# Fitting a miniprotein to an Anaerococcus sugar phosphotransferase

A surface that mixes greasy and charged side chains poses a chemical dilemma: a binder must cover the hydrocarbon without stranding the charges away from water. The site considered here, on protein-N(Pi)-phosphohistidine--sugar phosphotransferase from Anaerococcus, was such a mixture, with leucine, isoleucine and methionine alongside arginine and lysine. All structures and outcomes below were computed from a structural model and, though plausible, have not been verified by measurement.

Target sequence: MAEIEFTRIDDRLLHGQVGREWVKSEDCDLIVVANDETSEDRQAQKLMNIATPLFAETVFWTIDRTIKEIEETHEDSKALILVESPEDAYKLVEAGLNINSVNLGNMRELPDKDKINENIYVGDKDREYFKKLHDKNISIDIRTLHSDKALDESVLF

Starting 67-residue binder: GAPELTYEEFIEALKEYLRENGMESELDEFTEEELEHFFENLYDAYKELYDTRGMTLEDLLDFRFLY

Predicted starting complex, target first:
């Protein structure tokens, strides 16, 4: 099974900031975009693949396929997993993937969401899933850039 | 829209972009063969995304290197 080195919530999923800042710093060679809509959107996949570093490979899987493939394939890979929401992060944790912390990097402004910082807005449903993650002892690392200072996760609750 | 770029014009524009952004070292990790494959793949993606999404060269390079 692949080793999960890093799991990030980013509503843009894979883009240049992720590929340049996080894939290298976490020493990952497999990028998993775990998103049901993206798994069937070839144009979105082409765009996101521009951000894949030369030394890495990107796969575009559904949430369910991510759970299966992490356990069954890529045994020597170090995986960075991207999900668009805390709900999807929770689905991976609930399924029993070996995830101990989740990075919160980007969640765009939408109606009824509270601003946490310039890059992160959270609504009531998001907070419900952050509480569920917290209750399972998953730490939440609030940083958009690798060099940012992490915010106290209590702002999510 | 931007006029159609040849492969060589694309490479020159990419290198100028990197110089202007202080990112020339981004290419240092590649062998010459790896760099050729990187350039060819990026050029092919640029042509497709320009046609399908109206993505300018600067938009594509900003997406790859900055945002």
């Amino acid at each position: 099974m692949a080793e999960i080195e890093f799991t990030r919530i980013d509503d843009r999923l894979l883009h240049g900031q992720v590929g340049r800042e996080w894939v290298k710093s976490e020493d990952c060679d497999l990028i998993v975009v775990a998103n049901d809509e993206t798994s069937e959107d070839r144009q979105a996949q082409k765009l996101m693949n521009i951000a894949t570093p030369l030394f890495a490979e990107t796969v575009f899987w559904t949430i369910d396929r991510t759970i299966k493939e992490i356990e069954e394939t890529h045994e020597d890979s170090k995986a960075l997993i991207l999900v668009e929401s805390p709900e999807d992060a929770y689905k991976l944790v609930e399924a029993g993937l070996n995830i101990n912390s989740v990075n919160l990097g980007n969640m765009r402004e939408l109606p009824d969401k509270d601003k946490i910082n310039e890059n992160i807005y959270v609504g009531d449903k998001d907070r419900e899933y952050f509480k569920k993650l917290h209750d399972k002892n998953i730490s939440i690392d609030i940083r958009t850039l690798h060099s940012d200072k992490a915010l106290d996760e209590s702002v999510l609750f | 829209g931007a006029p159609e770029l040849t492969y060589e014009e694309f490479i020159e524009a990419l290198k100028e972009y990197l110089r202007e952004n202080g990112m020339e070292s981004e290419l240092d990790e590649f062998t010459e063969e790896e760099l050729e494959h990187f350039f060819e793949n990026l050029y092919d993606a640029y042509k497709e995304l320009y046609d399908t999404r109206g993505m300018t060269l600067e938009d594509l390079l900003d997406f790859r290197f900055l945002y």

Mutations always refer to the binder. Each variant was built on, and compared with, the best design so far, called the template.

## p.Glu34Asn + p.Phe63Tyr + p.Phe65Pro

Binder Phe63 lay against target His15, Leu47, Met48 and Ile50. Glu34 grazed target Leu54, and Phe65's backbone hydrogen-bonded to target Arg20. The variant was predicted to bind far worse and had no reliable pose. Proline, lacking an amide hydrogen, may have distorted the end of helix 4.

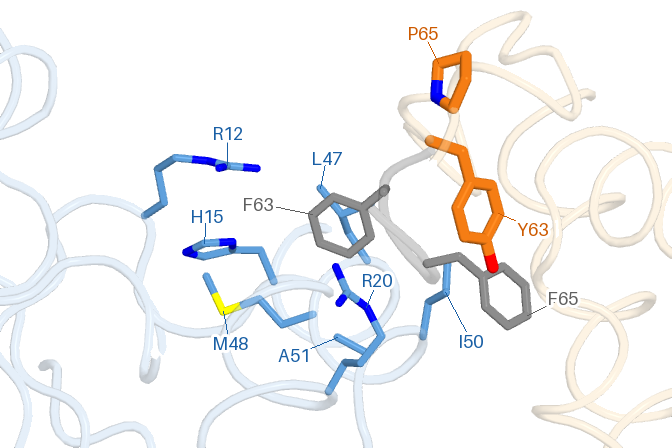
Overlay of p.Phe63Tyr and p.Phe65Pro on the template's pose near target His15, Arg20 and Leu47, with old side chains gray, new ones orange and target residues blue. Throughout, dashed lines are the polar contacts of just the one model drawn; some don't hold up in repeat predictions, and the text doesn't count them.

## p.Glu29Leu + p.Phe63Ala + p.Leu66Ile

Besides Phe63, this replaced Glu29, salt-bridged to target Lys24, and Leu66, which brushed target Gln17 and Arg20. The modelled interaction became much weaker, with no dependable placement. Alanine probably left the hydrophobic patch under the ring uncovered.

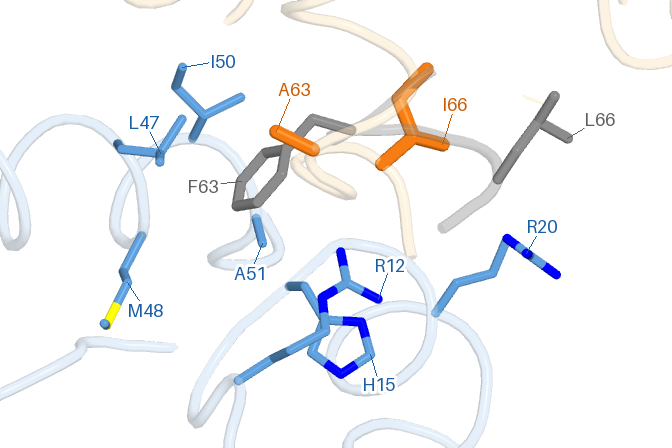
Overlay of p.Phe63Ala and p.Leu66Ile on the template's pose near target His15, Arg20 and Leu47.

## p.Glu34Leu + p.Glu48Asp + p.Leu49Ile

Glu34 skimmed target Leu54, Glu48 paired with target Lys46, and Leu49 rested on target Leu47 and Ile50. The combination was predicted to be severely damaging, and docking was uncertain. Aspartate and β-branched isoleucine both favor helices less than the residues they replaced, which may have unsettled helix 3.

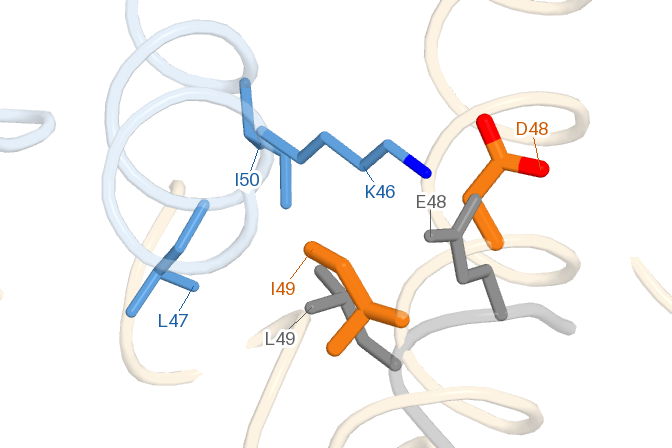
Mutations p.Glu48Asp and p.Leu49Ile beside target Lys46, Leu47 and Ile50.

## p.Leu49Thr + p.Phe65Asn

Polar residues replaced Leu49, on target Leu47 and Ile50, and Phe65, backbone-bonded to target Arg20. Predicted binding fell sharply, leaving no trustworthy pose. Losing hydrophobic bulk could have harmed either the interface or the binder's fold.

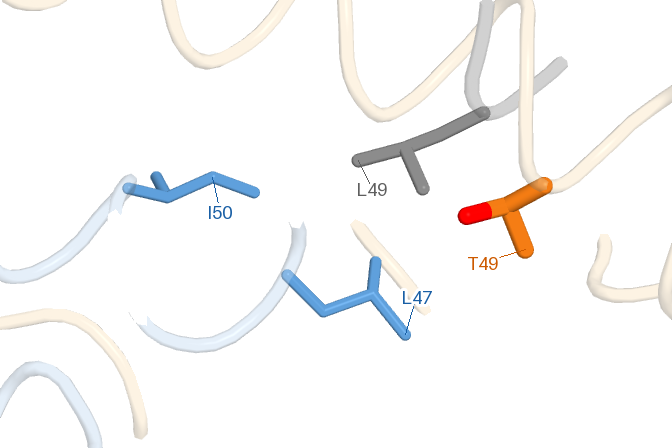
Mutation p.Leu49Thr beside target Leu47 and Ile50.

## p.Thr6Ser + p.Arg64Tyr + p.Leu66Arg

Arg64 leaned on target Ile50 and hydrogen-bonded to its backbone. Leu66 only skirted target Gln17 and Arg20, and Thr6 had no lasting contact. This set was predicted to be highly advantageous and became the template.

The binder shifted, and Tyr64 settled against target Gly16, Arg20, Ile50 and Ala51, taking over Phe63's backbone bond to Gly16. A flat ring plausibly suited the shallow surface around glycine and alanine. Arg66 bonded through its backbone to target Arg12, despite their like charges. Binder helix 3 also gained contacts with target Lys24, Thr52 and Leu54, so credit could not be assigned to one mutation.

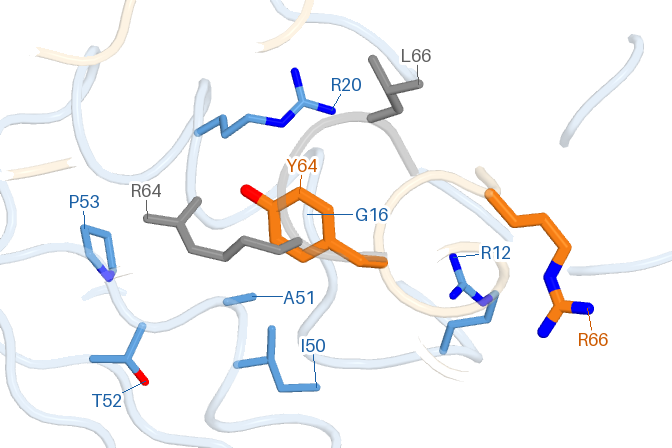
Mutations p.Arg64Tyr and p.Leu66Arg among target Arg12, Gly16, Arg20, Ile50 and Ala51.

## p.Ala45Glu + p.Tyr64Leu + p.Arg66Phe

Ala45 sat against target Lys46 and Ile50, while Tyr64 and Arg66 held their newly formed contacts. The variant was predicted to bind much worse and could not be placed with confidence. Likely liabilities were the missing tyrosine ring and a carboxylate crowded against target Ile50.

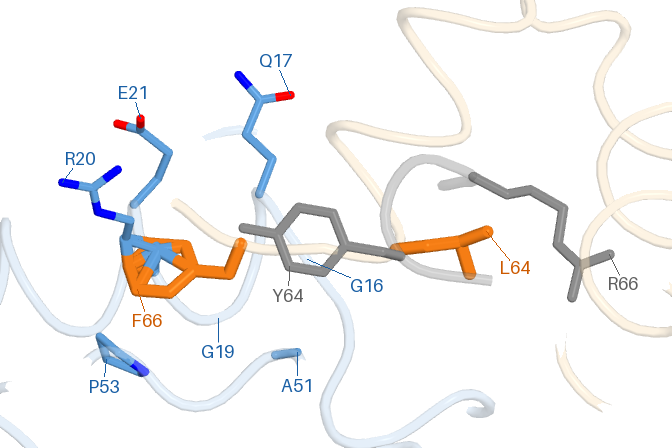
Mutations p.Tyr64Leu and p.Arg66Phe near target Gly16, Arg20 and Ala51.

## p.Leu57Pro + p.Tyr67Arg

Terminal Tyr67 touched target Gln17 and Leu145, whereas Leu57 made no steady contact. The modelled interaction got stronger, and both mutations were carried forward. Arg67 hydrogen-bonded to target Asn119 and, through its backbone, to target Arg12. A flexible hydrogen-bond donor may have suited this polar edge, although proline could have helped indirectly. Binder Glu48 also switched its salt bridge from target Lys46 to Arg42.

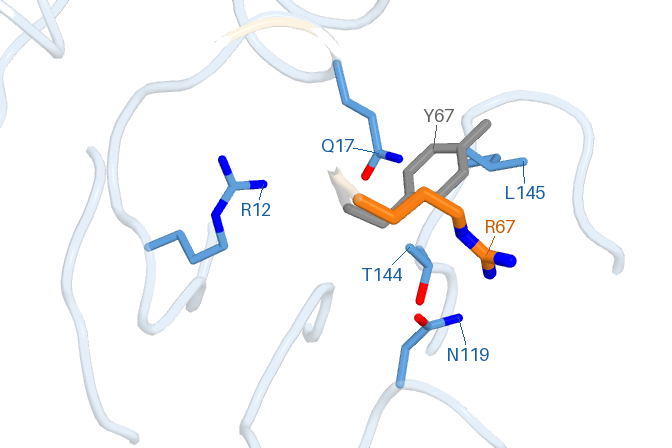
Mutation p.Tyr67Arg near target Arg12, Asn119 and Leu145.

## p.Ala13Leu + p.Glu16Arg

Both positions lay in helix 1, without stable target contacts. The pair was predicted to be tolerated, with no clear gain, so the template stood. Neither new side chain engaged the target, which probably explained the indifference.

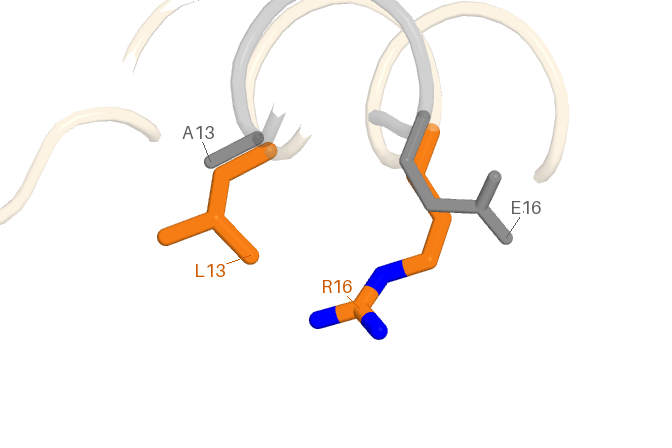
Mutations p.Ala13Leu and p.Glu16Arg, with no target residue near enough to draw.

## p.Tyr64Met + p.Arg66Leu + p.Arg67Tyr

Tyr64 covered the surface around target Gly16, both arginines bonded to target Arg12, and Arg67 also reached target Asn119. A large loss of binding was predicted. Met64 kept only target Arg20 and Ala51, Leu66 disengaged, and Tyr67 lay on target Gln17, Thr144 and Leu145. The tail had apparently surrendered its anchoring hydrogen bonds.

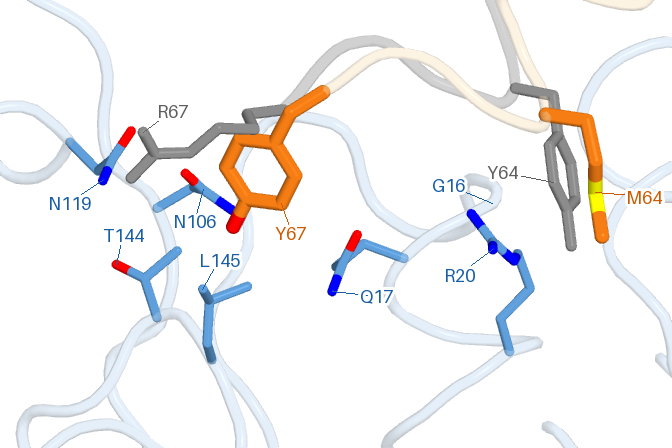
Mutations p.Tyr64Met and p.Arg67Tyr near target Gly16, Arg20, Asn119 and Leu145.

## p.Phe38Gln + p.Glu48Gln + p.Arg66Lys

Phe38 contacted target Ile50, Glu48 paired with target Arg42, and Arg66 adjoined target Arg12. The changes were predicted to be very damaging, and no credible pose emerged. Trading an aromatic ring for an amide beside target Ile50 was one plausible cause.

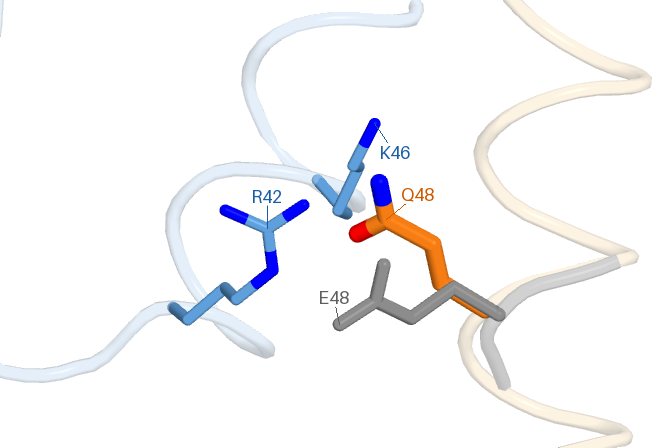
Overlay of p.Glu48Gln on the template's pose beside target Arg42 and Lys46.

## p.Glu16Arg + p.Thr31Ser + p.Leu42Phe

Of these, only Leu42 had a steady contact, with target Ile50. The variant was predicted to bind better and became the template. Phe42 merely grazed Ile50, and the other two stayed off the interface. Binder Glu26 gained a salt bridge to target Arg20, but others were lost, so the contacts did not clearly explain the improvement.

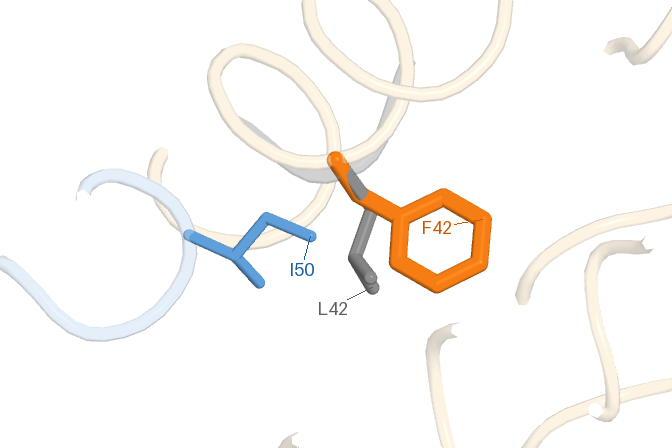
Mutation p.Leu42Phe beside target Ile50.

## p.Glu48Lys + p.Arg53Trp

Glu48 was again paired with target Lys46, while Arg53 formed a salt bridge with target Asp41 and a hydrogen bond with target Gln43. The modelled interaction was essentially unchanged, and the template was retained. Lys48 scarcely reached target Gln43, whereas Trp53 spread over target Gln43, Ala44 and Leu47. New packing may have offset the lost salt bridges, or those bridges contributed little.

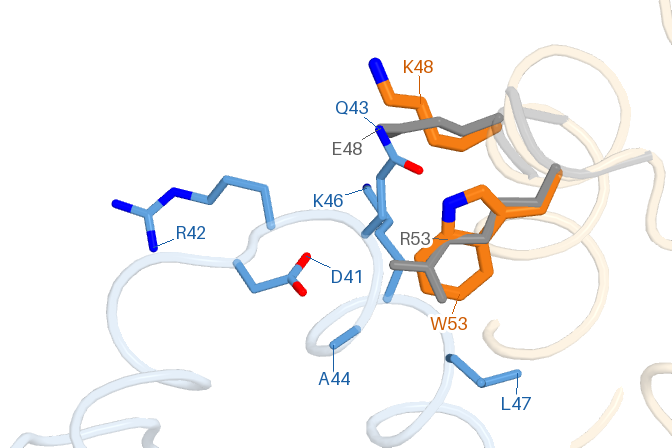
Mutations p.Glu48Lys and p.Arg53Trp near target Asp41, Gln43, Lys46 and Leu47.

## p.Glu33Tyr + p.Glu34Ile + p.Phe63Tyr

Both glutamates rested on target Leu54, and Phe63 on target His15, Leu47 and Met48. Binding was predicted to worsen. Tyr63 kept that packing and added a hydrogen bond to target Leu14's backbone, but Tyr33 only brushed Leu54 and Ile34 lost it. Greasier side chains apparently did not ensure better packing.

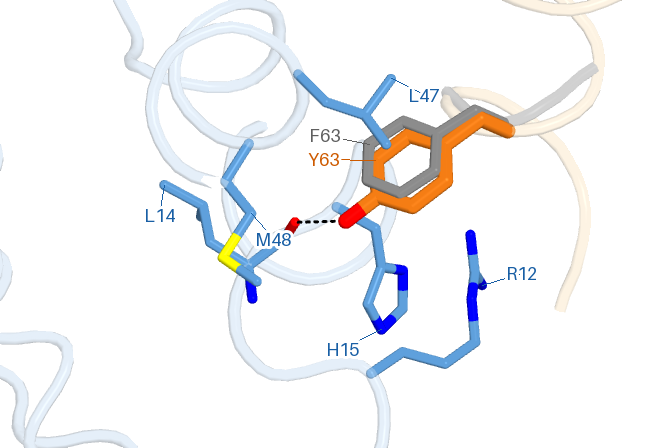
Mutation p.Phe63Tyr near target Leu14, His15, Leu47 and Met48.

## p.Phe30Asn + p.Tyr64His

Phe30 and Tyr64 both lay against target Arg20, with Tyr64 also covering target Gly16, Ile50 and Ala51. The modelled interaction weakened greatly. His64 preserved the other contacts, but neither new residue held Arg20. This suggested that aromatic packing on the arginine mattered.

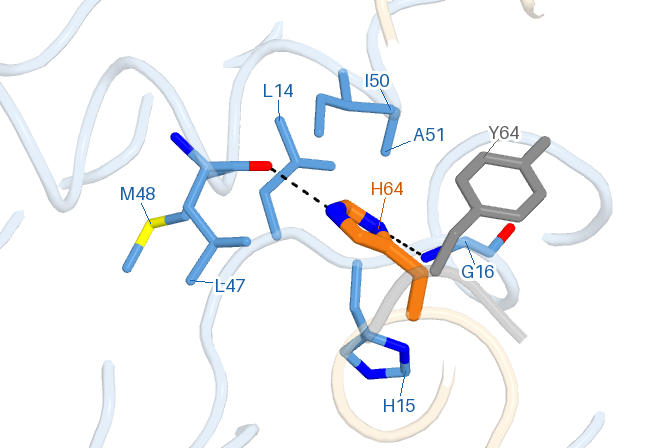
Mutation p.Tyr64His near target Gly16, Ile50 and Ala51.

## p.Glu26Leu + p.Phe63Glu + p.Arg67Val

Glu26 paired with target Arg20, Phe63 filled its hydrophobic patch, and Arg67 touched target Arg12 and Leu145. This trio was predicted to be strongly damaging. Glu63 formed a salt bridge with target Arg12 but abandoned target His15 and Met48, while Leu26 detached and Val67 made only glancing contacts. The new ion pair seemingly could not repay these losses.

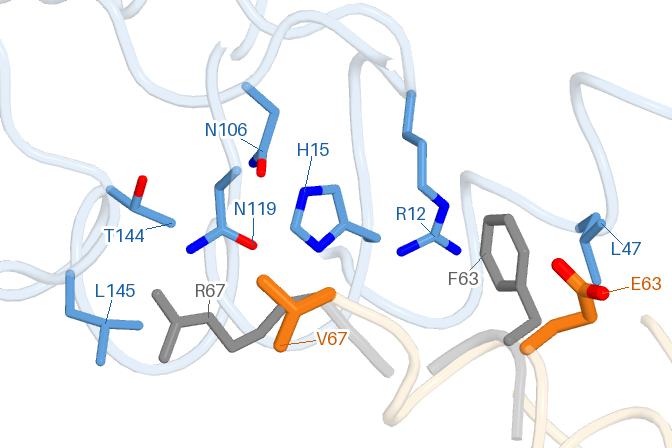
Mutations p.Phe63Glu and p.Arg67Val near target Arg12, His15, Leu47 and Leu145.

## p.Glu34Phe + p.Leu49Asn + p.Phe63Tyr

Glu34 contacted target Leu54, Leu49 met target Gln43 and Leu47, and Phe63 lay on target His15, Leu47 and Met48. The variant was predicted to bind worse. Phe34 lost contact, Asn49 exchanged Leu47 for a hydrogen bond to Gln43's backbone, and Tyr63 packed only on Leu47. Reduced hydrophobic coverage was the likely cost.

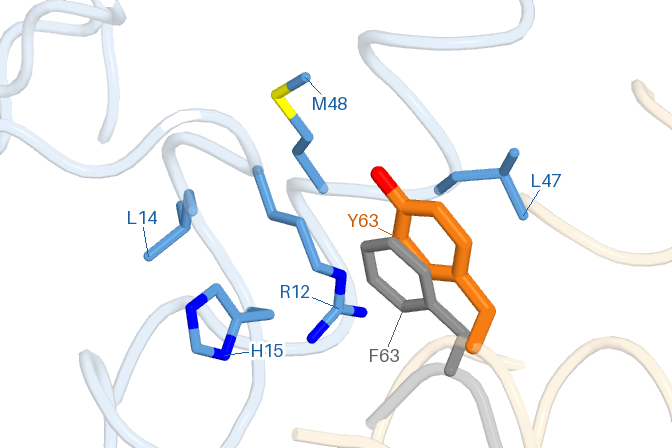
Mutation p.Phe63Tyr beside target His15, Leu47 and Met48.

## p.Glu29Pro + p.Arg53Trp + p.Tyr64Trp

Glu29 had no steady partner, Arg53 engaged target Asp41 and Gln43, and Tyr64 held target Gly16, Arg20, Ile50 and Ala51. Predicted binding dropped steeply. Trp64 bonded to target Leu47's backbone but lost the Arg20 packing and the Gly16 hydrogen bond. Trp53 lay on target Arg42 and Gln43. Since it had been tolerated in another combination, the bulkier ring at 64 or the proline in helix 2 seemed likelier causes.

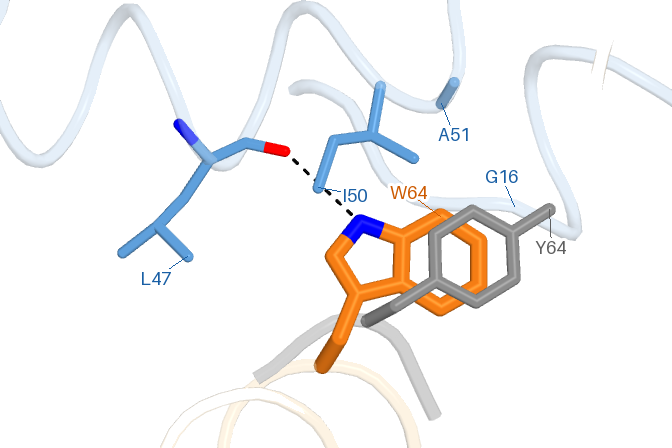
Mutation p.Tyr64Trp near target Gly16, Leu47, Ile50 and Ala51, with the template laid onto the new pose.

## The resulting design

The best design carried p.Thr6Ser + p.Glu16Arg + p.Thr31Ser + p.Leu42Phe + p.Leu57Pro + p.Arg64Tyr + p.Leu66Arg + p.Tyr67Arg. It was predicted to bind far better than the starting binder, with a confidently modelled interface.

Its sequence: GAPELSYEEFIEALKRYLRENGMESELDEFSEEELEHFFENFYDAYKELYDTRGMTPEDLLDFYFRR

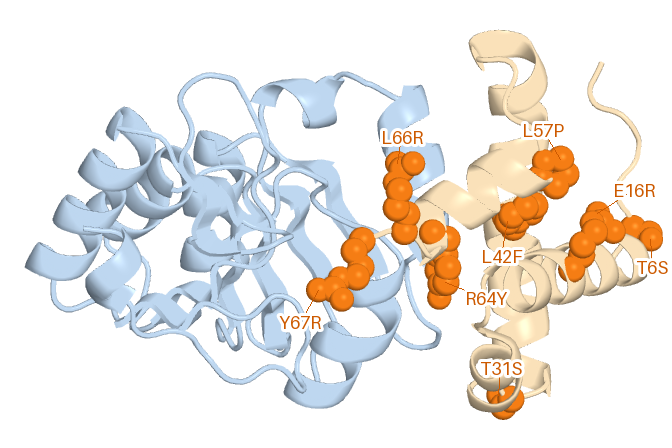
The whole final complex, with the target pale blue, the binder pale orange and side chains that differ from the start as orange spheres.

## What this target wants

Because mutations came in groups, these preferences remain inferences. The predictions favored two neighboring aromatics on the binder: Phe63 over target His15, Leu47 and Met48, and Tyr64 across target Gly16, Arg20, Ile50 and Ala51. Around target Leu47 and Ile50, they favored keeping hydrophobic Phe38, Leu49, Met55 and Leu60, with small Ala45.

At the edges, the favored arrangement placed Phe30 and Glu26 against target Arg20, Glu33 and Glu34 against target Leu54, and the backbones of Arg66 and Arg67 against target Arg12. Binder positions 48 and 53, and the tested helix 1 positions, appeared more forgiving.

The predictions argued against replacing Phe63 or Tyr64, even with other aromatics, against hydrophobic substitutions for the tail arginines, and against trading central packing for a lone hydrogen bond or salt bridge.